A binder at this site has to cover a patch of nonpolar helical side chains while accommodating acidic groups, which are costly to remove from water without a polar partner. The target is an integron gene cassette protein. All structures and binding effects here are model predictions, not experimental findings.

Target sequence: MPTIRIRMTGSREDADTLLTILHGIDGIEHVEEIDDETAYARDDSSSNELTDDNGSELFMIEVLAADRLHGDAVRAVTEVEASLLGAVVEFVDEF

Starting binder: QARYSAKRRAALRAARAAYRKRKDRNFFSVPIDENTLYFFRRLSPDTVRAIAVDDGETEHFVLDLRAQ

The predicted pose of the binder on its target:
């Protein structure tokens, strides 16, 4: 069961859109946004360097596909849809 | 009528079949065989964007569901 790990740089809206699209693909066992403490650590009101203007935030999404073909579909859909959103995506072995 | 390549015509047939079954869904995935899958996203009542995955190769294009 292939695991696709997506590191996305963009806005919260872009990430929500991508998650919605991925949830709509048949043959996907699981789609989950991974809690990323380094990208937006529990840092309370004092940290503001990493959350500059709405330029980019890092999102990590993990997808479990039913088989290789559906894994290939996840990669293709992610690349096409992210490009159209103006977001940058990278497929990684580990977050 | 717009003239589509053989791959786009096959995708159009798959999109129409999927659309008939699930008229209110915005997204469809249609596996064709062990190496080929189409993913459709509805852009309007009459148009869809297709992403075709075929043996590791990817194409995407817009289809008019009213074509021919």

The binder lays a four-stranded sheet across the target's helices. Its F27, L37, F39, I51 and V53 supply much of the packing, while arginines pair with target D26 and E81. Each candidate makes replacements in the template, the best design so far, and is compared with it.

## Candidate 1

E34->L/R49->K is predicted to be a much worse binder. In the template, loop residue E34 grazes target R68 and L69, while R49 forms a salt bridge with target E81 and packs against L84. Lysine keeps the charge, yet the model cannot place this candidate reliably, leaving the cause unclear.

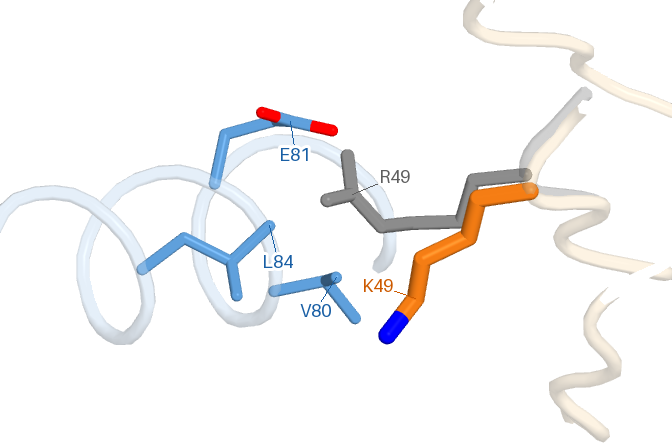
R49->K beside target V80, E81 and L84, with the old side chain gray, the new one orange and the target's residues blue. These views use one predicted model apiece and draw its polar contacts as dashes; some don't hold up in repeat predictions, and the text doesn't count them.

## Candidate 2

As modelled, R22->E/E34->P is a loss for binding. Binder loop residue 22 gives up its salt bridge to target D26, while P34 still brushes target L69. Putting an acid near an acid is a plausible cause, though the proline may contribute.

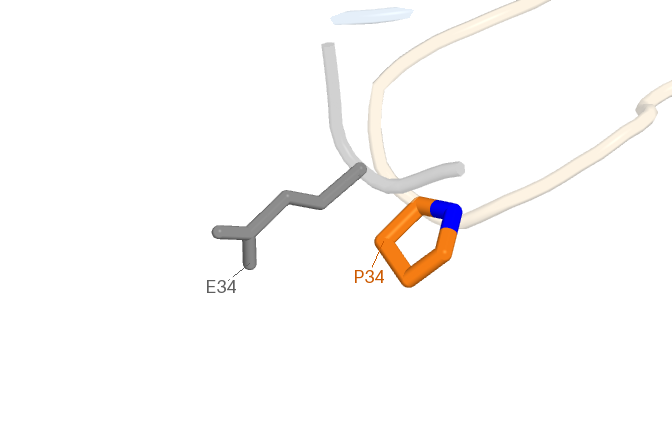
E34->P, with no target residue close enough to draw.

## Candidate 3

The predicted affinity with Q1->P roughly equals the template's. Neither side chain at the binder's N-terminus makes lasting contact with the target.

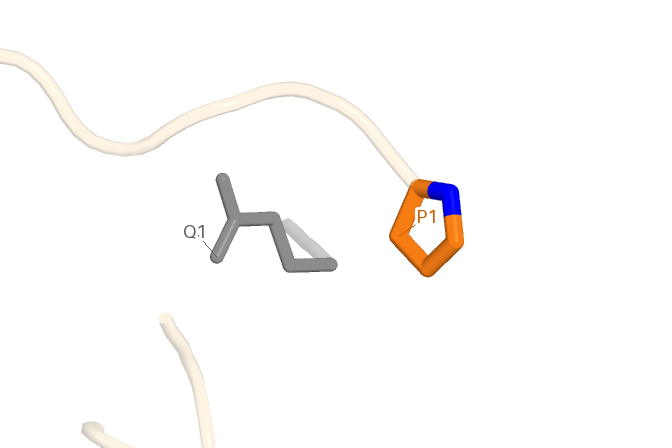
Q1->P, with the old binder laid onto the new pose and no target residue in range.

## Candidate 4

With R8->Q, the binder is expected to bind much as before. The replacement removes a positive charge from its first helix, at a position that engages the target in neither form.

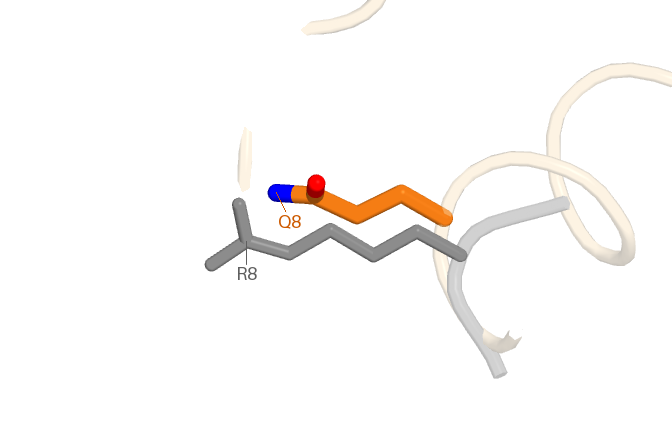
R8->Q, with no target residue near enough to show.

## Candidate 5

T36->Y/R49->M produces looser predicted binding. On binder strand 2, tyrosine only skims target L69, as threonine does. M49 rests on target V80 in place of arginine's contacts with E81 and L84, and binder F27 loses touch with target G24. Either replacement could be responsible.

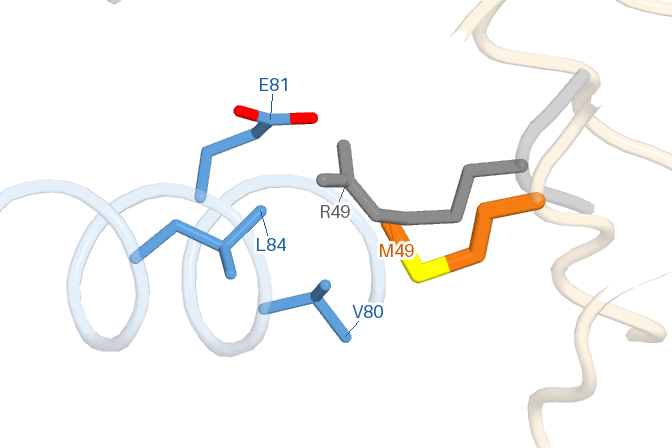
R49->M with target V80, E81 and L84.

## Candidate 6

L37->I/R41->N is predicted to be a neutral change. Both sit on binder strand 2. I37 still covers target L69 and A73 but misses H70, and N41 trades the salt bridge to target E81 for a hydrogen bond. Binder F27 again leaves target G24, so that contact appears dispensable.

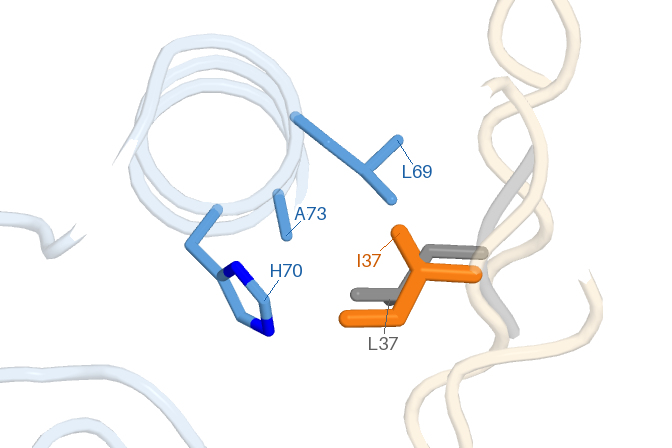
L37->I with target L69, H70 and A73.

## Candidate 7

In the model, E34->P/R41->H makes little difference to binding. Binder H41 packs against target E81 and hydrogen-bonds to it, again suggesting that a salt bridge is optional here. P34 stays peripheral, and its tolerance here points toward R22->E as the trouble in candidate 2.

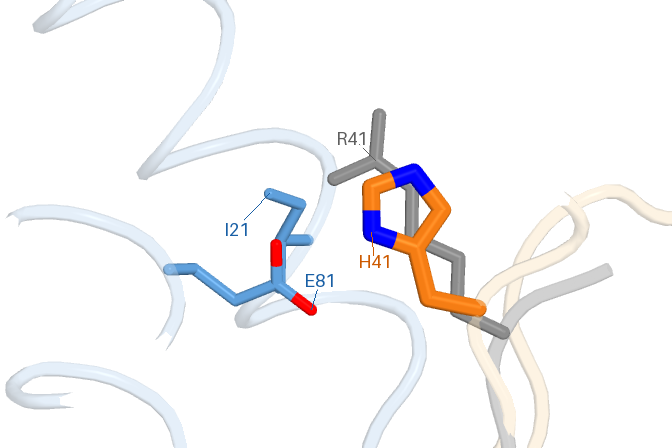
R41->H with target I21 and E81.

## Candidate 8

The computed affinity with E34->L/F39->L trails the template's. On binder strand 2, F39 lies against target I21, I25 and V77. The smaller leucine loses I21 and picks up A73, while binder L37 slips off target H70. L34 hardly reaches target L69, so it buries little nonpolar surface. The pair does not reveal which replacement costs more.

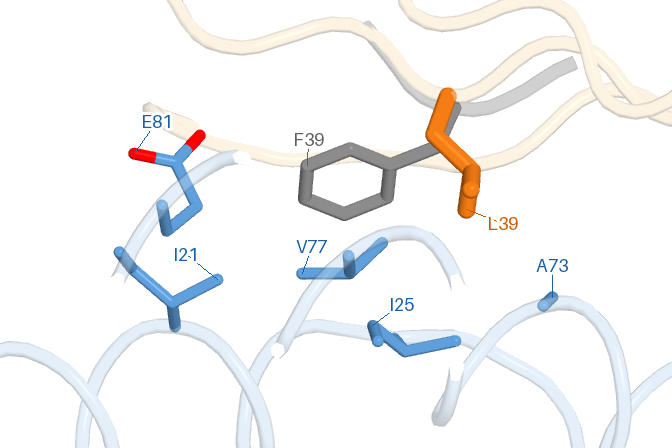
F39->L among target I21, I25, A73 and V77.

## Candidate 9

With T36->V/F39->D, the binder is expected to bind far less readily. No reliable pose emerges. Binder T36 is marginal to the interface, so the likelier cause is a carboxylate at 39, which would shed water to face target I21, I25 and V77 with little compensation.

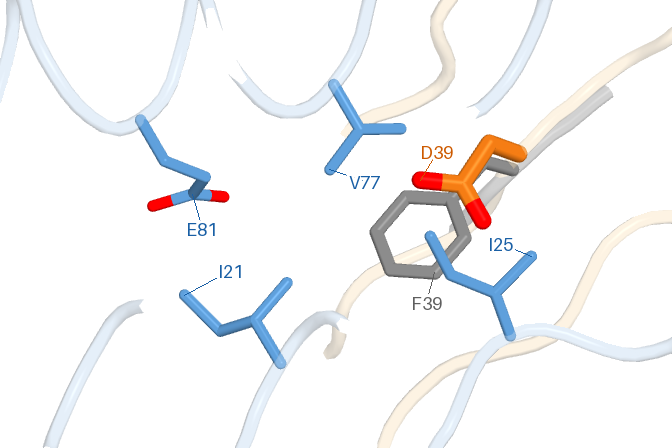
F39->D with target I21, I25, V77 and E81.

## Candidate 10

R49->L produces about equivalent predicted binding. On binder strand 3, leucine gives up the salt bridge to target E81 but packs against V80 and L84, which may compensate. Losing that bridge is therefore unlikely to explain candidate 5 by itself.

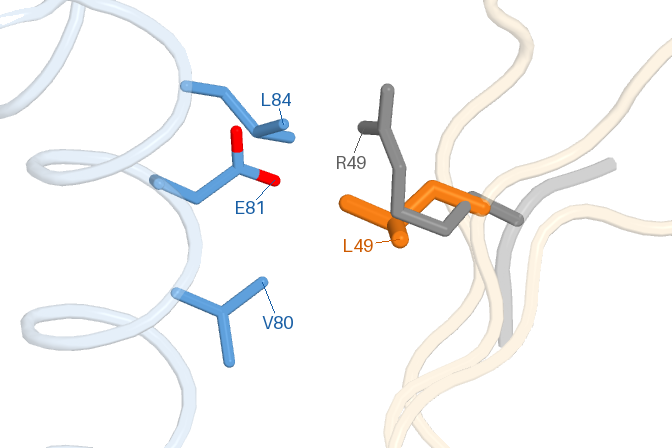
R49->L with target V80, E81 and L84.

## Candidate 11

I51->E/V53->E is predicted to be a far worse binder. In the template, these strand 3 residues cover target V77 and V80, and D72 and A73, respectively. The candidate has no dependable pose, probably because it puts acids against a largely nonpolar helix face flanked by target D72 and E81.

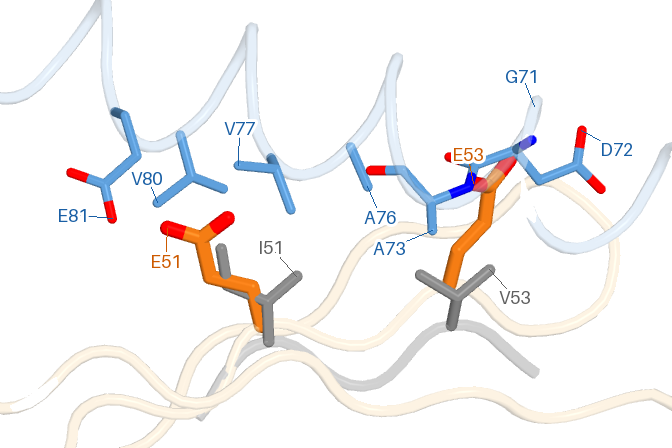
I51->E/V53->E laid onto the template's pose, near target D72, A73, V77, V80 and E81.

## Candidate 12

As modelled, F39->L leaves binding essentially unchanged. Binder L39 retains only target I25 and L37 loses target A73, but R41 now reaches target I21. A smaller nonpolar residue seems sufficient, casting suspicion on E34->L, or the combination, in candidate 8. E34->L also appears in candidate 1, though its contacts explain neither result.

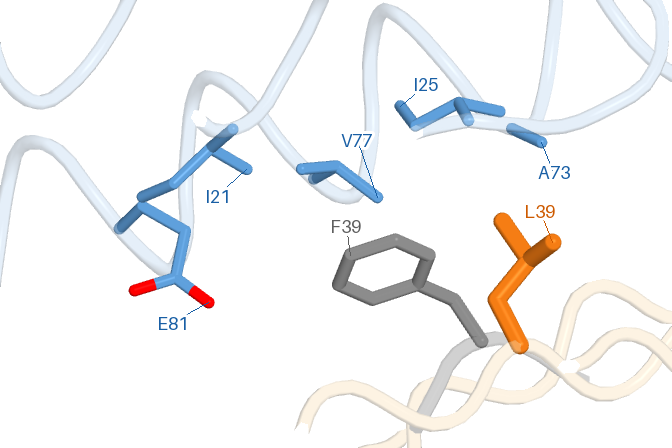
F39->L with target I21, I25, A73 and V77.

## Candidate 13

The expected affinity with F27->L is close to the template's. On binder strand 1, leucine keeps target T20 and G24 but loses I21, which binder R41 picks up. Binder L37 also leaves target H70. An aromatic ring seems unnecessary at 27.

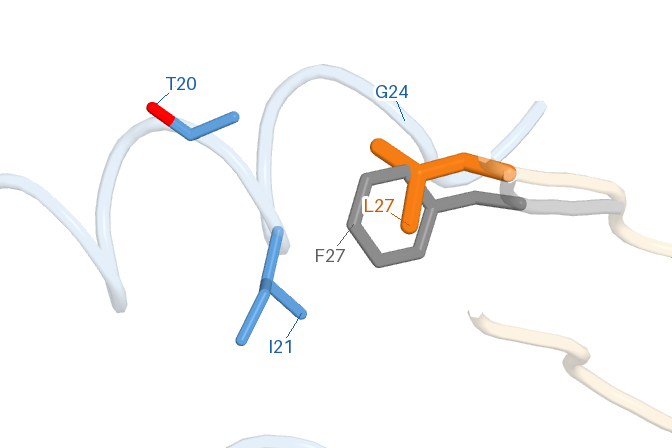
F27->L with target T20, I21 and G24.

## Candidate 14

With R41->V, the binder is predicted to bind about as before. Valine scarcely reaches target E81, while binder I51 gains packing on target A76. Even a hydrogen bond from position 41 appears optional.

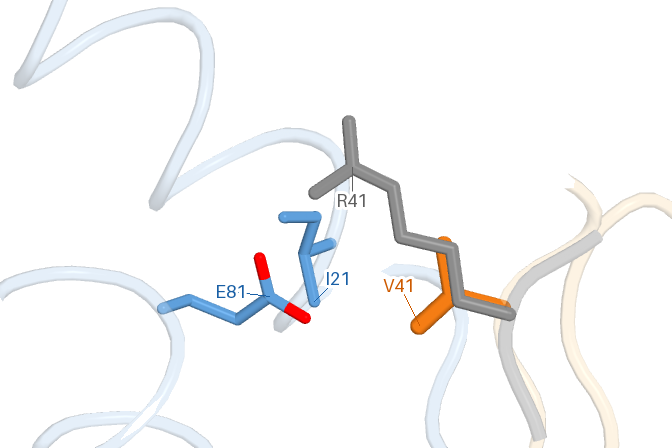
R41->V with target I21 and E81.

## Candidate 15

P31->T produces much tighter predicted binding and becomes the template. Proline on binder strand 1 has no steady target contact, whereas threonine hydrogen-bonds to target D26 and H70. Binder S29 also gains a backbone-to-backbone hydrogen bond with target G24.

Threonine supplies a hydroxyl and the backbone NH that proline lacks, probably making a more regular strand with polar groups suited to this loop. That apparently outweighs the packing lost between binder F27 and target G24, and binder L37 and target H70.

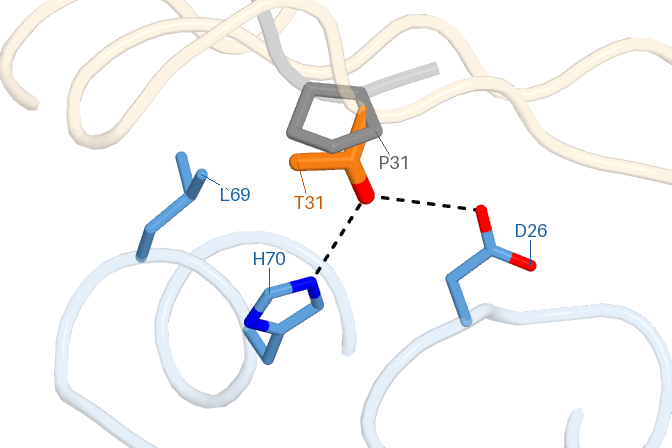
P31->T with target D26, L69 and H70.

## Candidate 16

S29->T/E34->P is predicted to be a much worse binder than the new template. Binder S29 hydrogen-bonds to target G24 and D26, whereas T29 here only packs on D26. Binder T31 loses its bond to target H70, and P34 remains peripheral. The polar network looks disrupted, but neither replacement is isolated.

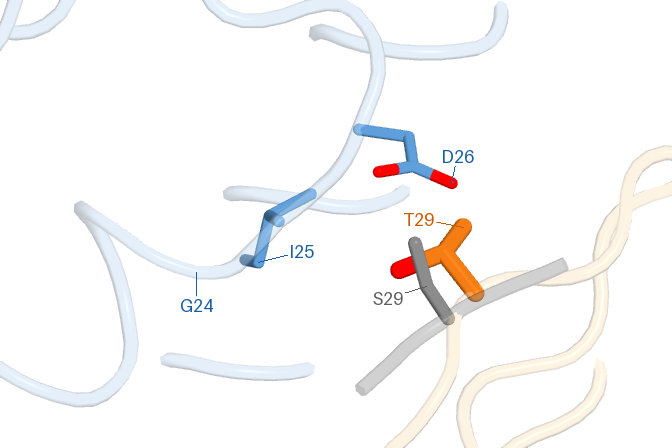
S29->T with target G24, I25 and D26.

## Candidate 17

In the model, E34->R/V53->A is a large loss for binding. Binder A53 keeps target A73 but no longer reaches D72, and R34 just brushes target L69. Although binder I51 gains target A76, the bonds from binder S29 to target G24 and binder T31 to target H70 disappear. Either replacement might be shifting the sheet.

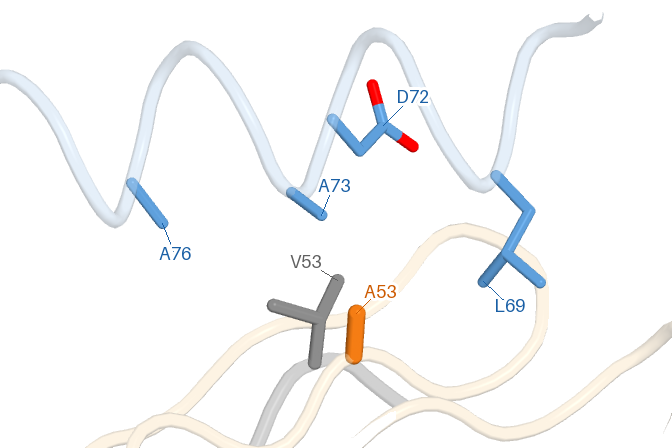
V53->A with target L69, D72, A73 and A76.

## Candidate 18

The predicted affinity with S29->T/A52->V exceeds the template's, and both replacements carry forward. Binder T29 packs on target D26 and this time keeps a hydrogen bond to its backbone. Binder F27, L37 and R41 gain packing on target G24, H70 and I21, respectively.

V52 makes no steady target contact, but valine favors strands and may firm up the sheet. S29->T and the loss of the T31 bond to target H70 both recur here, so neither alone explains candidate 16.

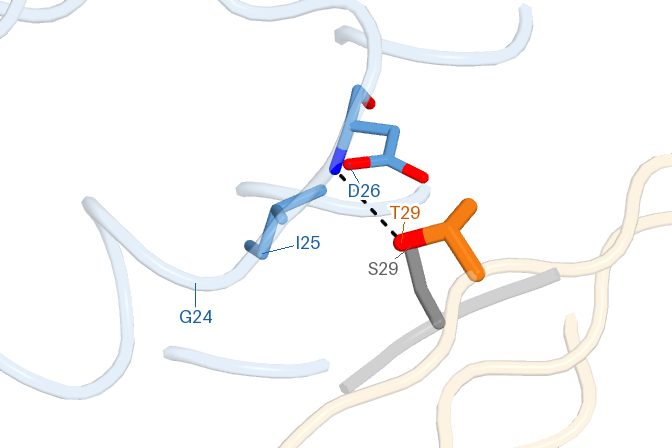
S29->T beside target G24, I25 and D26.

## Candidate 19

With A18->L/D33->G, the binder is expected to bind more readily, and this becomes the template. Position 18 in the binder's first helix has no steady target contact in either form, and glycine removes the loop's faint contact with target L69. The contacts do not explain the gain, which might reflect better internal packing or a more relaxed turn.

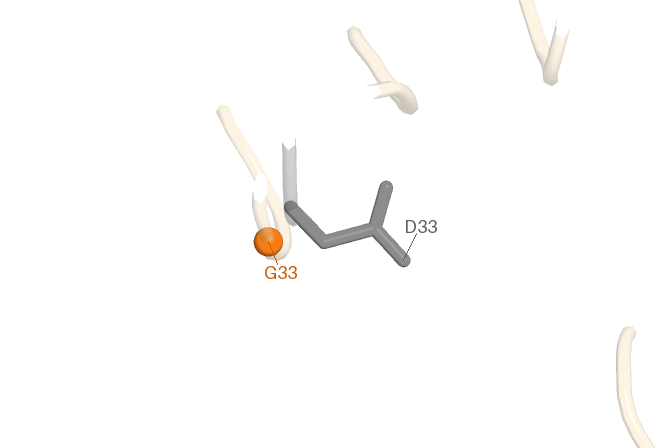
D33->G, with no target residue close enough to draw.

## What the target wants

Candidate 19 is the best design overall. It carries A18->L/S29->T/P31->T/D33->G/A52->V, has a confidently modelled interface and is predicted to bind far better than the start.

Final binder: QARYSAKRRAALRAARALYRKRKDRNFFTVTIGENTLYFFRRLSPDTVRAIVVDDGETEHFVLDLRAQ

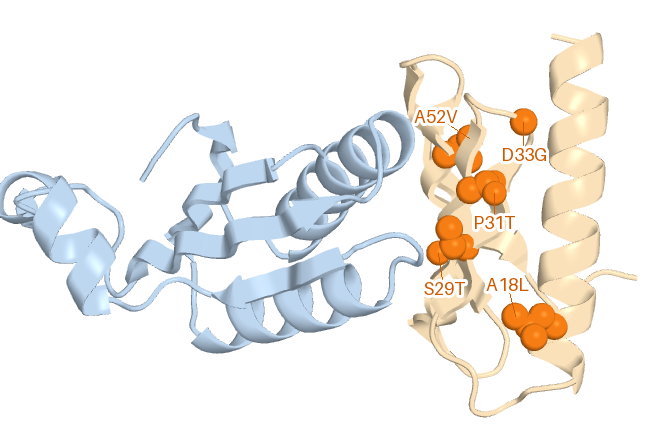
The final complex, with the target pale blue, the binder pale orange and side chains that differ from the start as orange spheres.

The predictions favor a nonpolar sheet face. Binder F27 and F39 cover the target around I21, L37 covers target L69, H70 and A73, and I51 and V53 follow the target helix from D72 to E81, assisted by binder T58 and H60. Leucine is tolerated at either 27 or 39. Binder R41 and R49 pair with target E81, but either can individually be nonpolar.

Beside the target's D26 loop, the predictions favor threonine over proline at binder 31 and a small hydroxyl residue at 29 that bonds to the target backbone. T31 has no steady contact in the final model, so its lasting value may lie in strand shape. Binder L18, G33 and V52 are favored only within the pairs tested.

The clearest thing to avoid is acid at binder 39, or at 51 and 53 together. Glutamate at 22, leucine at 34 and alanine at 53 also accompany weaker predicted binding, though none is tested alone.